The target is an AMIN-like domain-containing protein from Streptomycetaceae, and the sequence used here may be just one domain of it. Its binding site is a stretch of strand bordered by loops, and the binder is an 89-residue miniprotein.

Target sequence: MFTPTRATALAAAGTLLAAGGALAATPAAASSPTGAQVVNARIAGHPTYDRIVIDVKGALPKATVQRVDRLRYDGSGKAVPLAGKSFLRITLTPAVAHNAAGTAVYRGPRLTTLRLTRVKGLALTGDFEGYVSFGVALDKKTGWTVTRLGSPSRLVVDIKR

Starting binder: MSYFEEIYPKLKKLFLNEKTVRVKNKNGEAYFKKIEASLENGKLRLKFYFKRDGEEEKREKIIESPEELEAFIRRLLRFLRENGLEIEI

The site takes in target Thr125 to Tyr131, the loop from Arg72 to Gly77, and loop residues around His98 and Gly102. All structures and outcomes here come from computation, and none has been measured. Each mutant is compared with the parent sequence, meaning the best design up to that point.

Q: What happens with Lys61 to Glu, in the binder's fourth strand, plus Pro66 to Val in its second helix?

A: Predicted binding stays about level, so neither edit is kept. A salt bridge with target Glu129 becomes a meeting of like charges, and position 66 leaves target Phe2 to graze Leu10. The binder shifts, losing other Phe2 contacts while its Glu82 pairs with target Arg110. Gains may offset losses.

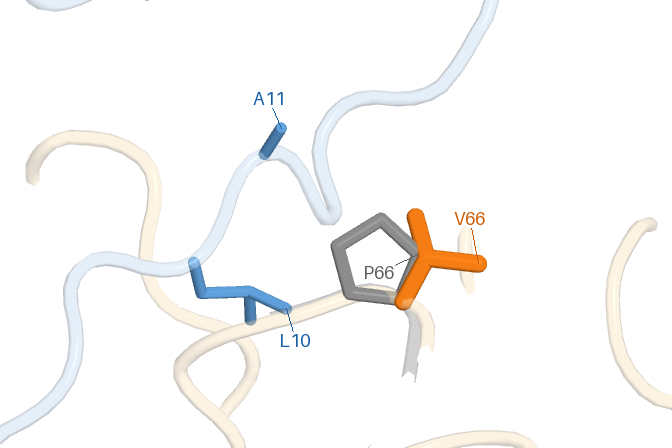
Pro66 to Val near target Leu10 and Ala11, with the old binder overlaid on the new pose, the old side chain gray, the new one orange and target residues blue. Only one of the repeated predictions is pictured each time, with dashes for its possible hydrogen bonds; only those that persist from model to model count as bonds in the text.

Q: What does Asn83 to Gln do in the second helix?

A: It is predicted to improve binding, and this mutant becomes the parent sequence. Asn only brushes the target, whereas Gln rests against target Gly75 and hydrogen-bonds to the backbone of Gly75, Ser76 and Thr125. The extra methylene probably brings the amide within reach. Binder Glu82 also gains a salt bridge with target Arg110.

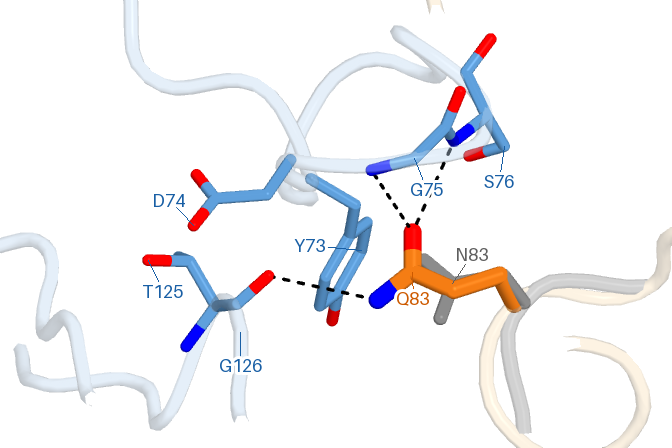
Asn83 to Gln beside target Gly75, Ser76 and Thr125, with the old binder overlaid on the new pose.

Q: And Asn27 to Gln, in a binder loop?

A: The prediction hardly moves, and the edit is dropped. Asn skims target Lys78 and Gln finds no lasting contact, so a longer amide seems to have nothing to hold here.

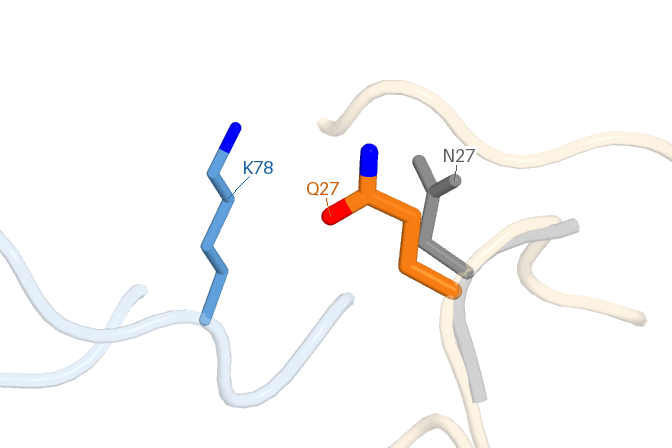
Asn27 to Gln, shown with target Lys78.

Q: How does Leu76 to Ala fare in the second helix?

A: It is predicted to impair binding severely and is discarded. Leu sits against the ring of target Phe128, but with Ala the binder cannot be placed reliably. A lone methyl group likely leaves a gap in the hydrophobic surface that receives the ring.

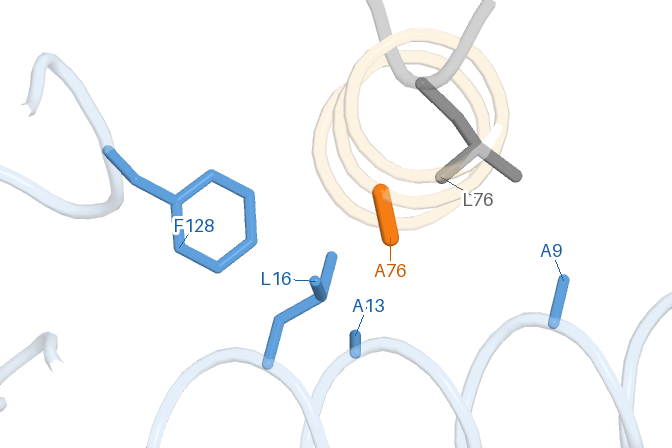
Leu76 to Ala, with target Ala9, Ala13, Leu16 and Phe128.

Q: What about Leu39 to Ala, in the second strand?

A: Modelled binding is much the same, and the parent sequence stands. Neither side chain keeps any contact with the target, which may be why this truncation is tolerated.

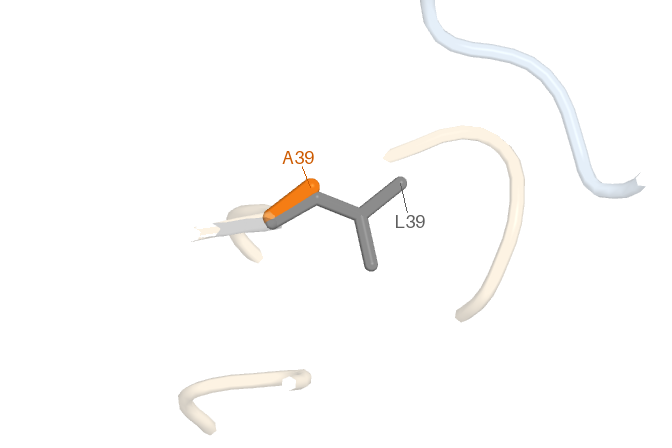
Leu39 to Ala, with the old binder overlaid on the new pose and no target residue near enough to draw.

Q: What follows from Phe32 to His, in a binder loop?

A: This mutant is predicted to impair binding sharply, so Phe stays. Phe lies against target Gly75 and Phe128, and its backbone hydrogen-bonds to that of Gly75. His holds none of these contacts. Its smaller, more polar ring probably suits Phe128 poorly, unseating the backbone as well.

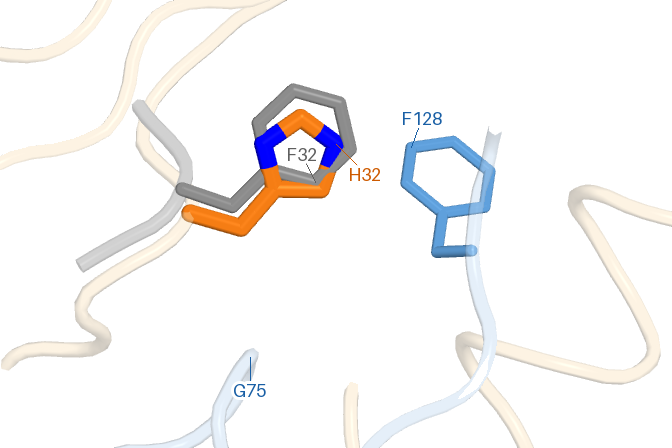
Phe32 to His, with target Gly75 and Phe128.

Q: How does the second helix take Arg78 to Asn?

A: The edit is predicted to improve binding and joins the parent sequence. Locally that is puzzling, since Arg leans on target Gly102 and hydrogen-bonds to its backbone, while Asn merely grazes it. As the pose adjusts, binder Arg59 gains contacts with target Asp74 and Glu129, though binder Arg75 loses its salt bridge to Glu129. A shorter side chain may let the whole binder settle better.

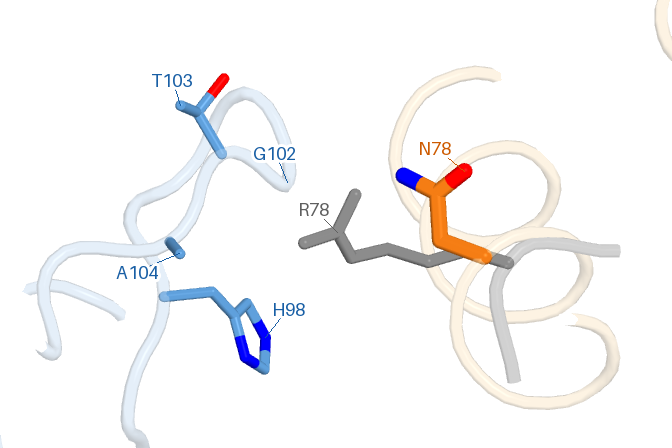
Arg78 to Asn beside target His98, Gly102, Thr103 and Ala104.

Q: What is the effect of Glu64 to Leu, in the loop before that helix?

A: Predicted binding falls steeply, and the edit is rejected. Glu has only a glancing contact with target Phe2, yet the Leu mutant has no dependable pose. The contacts do not explain the loss.

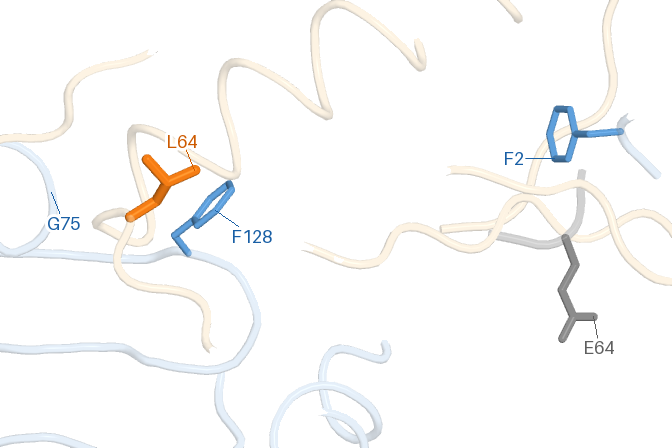
Glu64 to Leu, with the mutant overlaid on the earlier pose and target Phe2, Gly75 and Phe128 drawn.

Q: What comes of pairing Phe48 to Ile, in the third strand, with Phe79 to Tyr in the second helix?

A: Together they are predicted to improve binding, and both are carried forward. Ile keeps the contacts with target Phe128 and Glu129. Tyr stays against target Asp127 and Phe128 while adding hydrogen bonds to Asp74 and the Gly75 backbone. A hydroxyl plausibly suits this border between a hydrophobic ring and a polar loop, but neither edit is tested alone, so neither can take the credit.

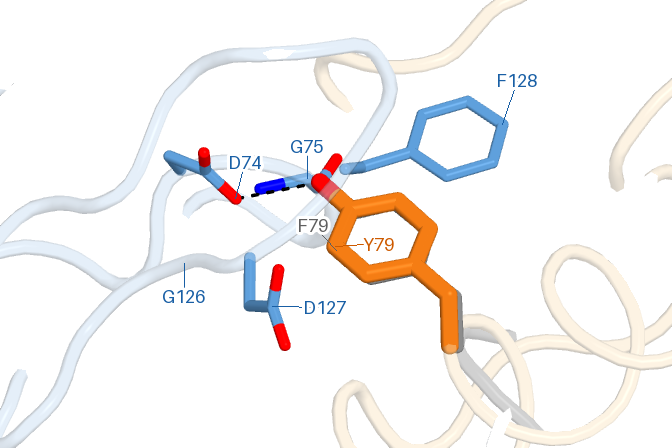
Phe79 to Tyr among target Asp74, Gly75, Asp127 and Phe128.

Q: What does Lys61 to Arg do in the fourth strand?

A: It makes little difference to predicted binding, and Lys remains. Arg preserves the salt bridge with target Glu129 but not the snug contact. Since the earlier mutant carrying Glu here also comes out level, this charge pair may be dispensable.

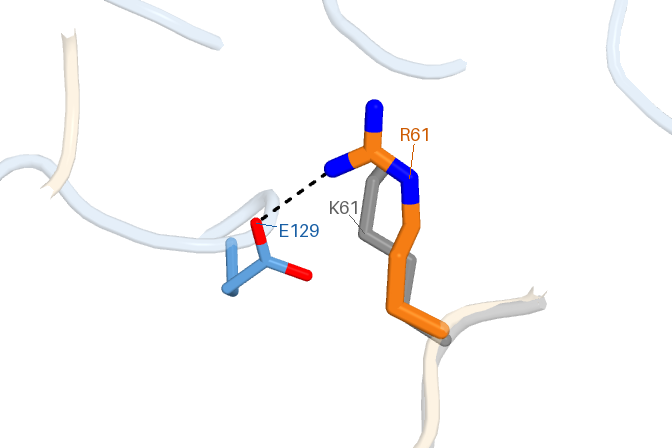
Lys61 to Arg beside target Glu129.

Q: How about Glu82 to Gln, in the second helix?

A: It is predicted to impair binding heavily and is not kept. In this parent sequence Glu only just reaches target Arg110, as does Gln. The pose shifts, however, and binder Arg75 loses hydrogen bonds to target His98 and Gly102. The negative charge may help orient the helix, although the local contacts cannot account for so large a drop.

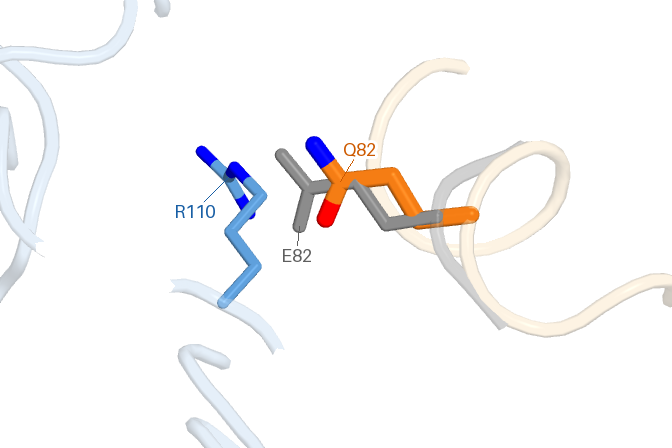
Glu82 to Gln, shown with target Arg110.

Q: And Tyr49 to Phe, in the third strand?

A: Computed binding is essentially unchanged, so Tyr stays. Neither ring engages the target consistently, suggesting that the hydroxyl has no role at the interface.

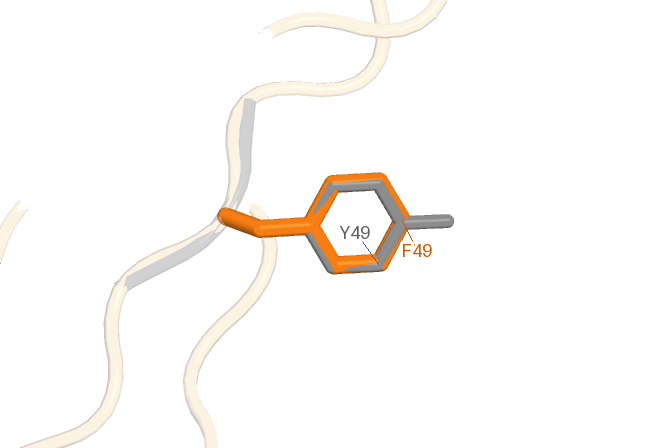
Tyr49 to Phe, with the old binder overlaid on the new pose and no target residue in range.

Q: What happens when Lys61 to Arg is combined with Asn78 to Arg?

A: The pair is predicted to impair binding greatly, and both edits are dropped. Arg61 keeps the salt bridge with target Glu129. Arg78 hydrogen-bonds to the target Gly102 backbone, as Asn now does, and also presses on Thr103 and Ala104. Meanwhile binder Arg52 and Arg59 lose hydrogen bonds to the backbone of target Asp74 and Phe128, respectively. Because Arg61 alone is neutral, Arg78 is the likelier cause, its bulk perhaps displacing the binder. That agrees with the earlier gain from shortening it.

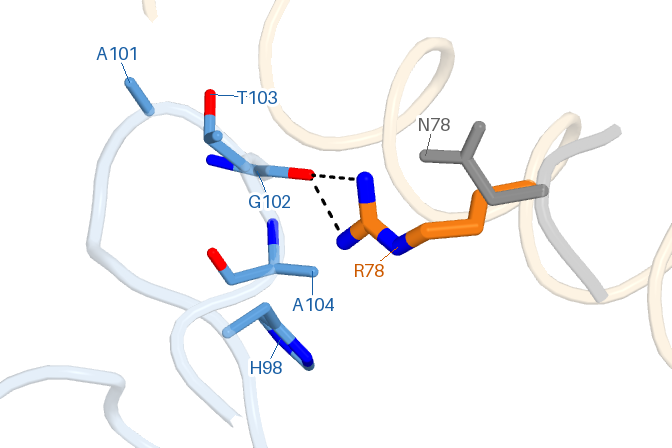
Asn78 to Arg beside target His98, Gly102, Thr103 and Ala104.

Q: How does Leu85 to Tyr fare, in the loop after the second helix?

A: Binding is predicted to be much weaker, and Leu is retained. Tyr keeps Leu's contact with target Ser76 and extends to Lys78, but binder Tyr31 loses its backbone hydrogen bond with target Gly75 and its contact with Gly77. The larger ring may pry the neighboring binder loop away from the target.

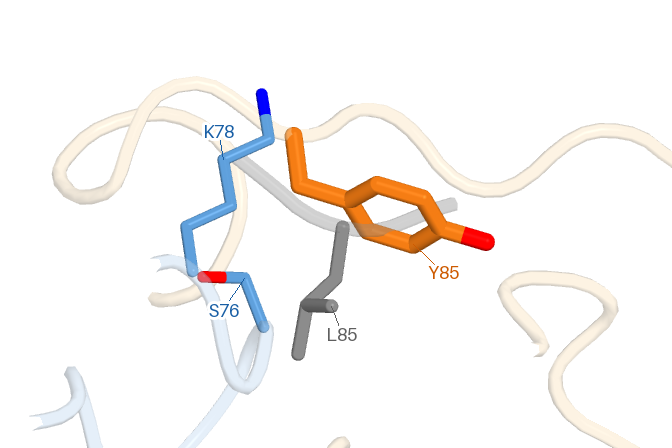
Leu85 to Tyr near target Ser76 and Lys78, with the old binder overlaid on the new pose.

Q: What does Arg75 to Tyr do in the second helix?

A: Predicted binding holds roughly steady, and the parent sequence is unchanged. Tyr gives up the salt bridge with target Asp127, the hydrogen bonds to His98 and Gly102, and the contact with Phe128. It still lies against His98 and Gly102 and bonds to the Asp127 backbone. New hydrogen bonds from binder Arg52 to the target Phe128 and Glu129 backbone may compensate.

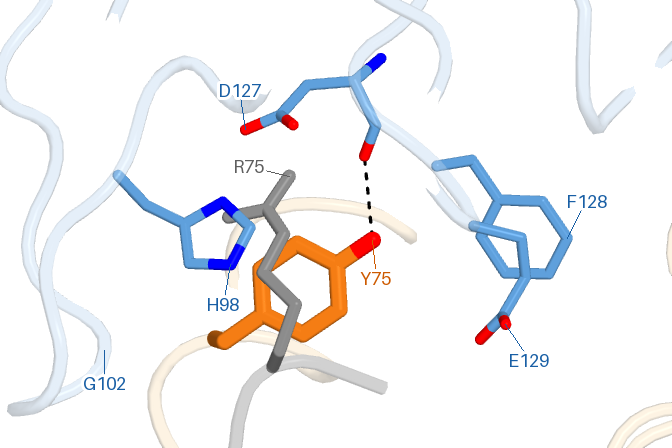
Arg75 to Tyr among target His98, Gly102, Asp127, Phe128 and Glu129.

The best design overall carries Phe48 to Ile, Arg78 to Asn, Phe79 to Tyr and Asn83 to Gln. It is predicted to bind far better than the starting binder, with a confidently modelled interface.

Final binder: MSYFEEIYPKLKKLFLNEKTVRVKNKNGEAYFKKIEASLENGKLRLKIYFKRDGEEEKREKIIESPEELEAFIRRLLNYLREQGLEIEI

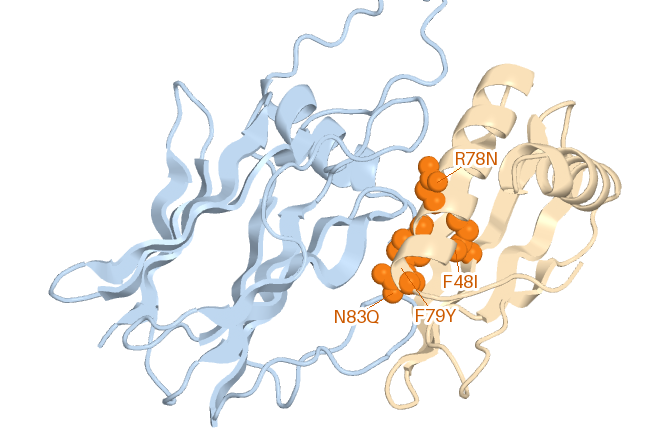
The whole final complex, with the target pale blue, the binder pale orange and side chains that differ from the start as orange spheres.

The predictions favor a hydrophobic cradle for target Phe128, built from binder Phe32, Ile48, Phe50, Phe72, Leu76 and Tyr79. They also favor hydrogen bonds to the target loop around Asp74 to Ser76, supplied by the binder backbone at 31 and 32, a long amide at 83 and Tyr79, whose benefit is seen only alongside Ile48. Facing target Gly102, short, polar Asn does better than Arg at binder position 78, while position 75 accepts Arg or Tyr and position 61 appears forgiving.

The edits to avoid, by these predictions, are a small side chain at binder position 76, a polar ring at 32 and a bulky ring at 85. Binder Glu64 and Glu82 are also best kept, even though their direct contacts with the target are slight.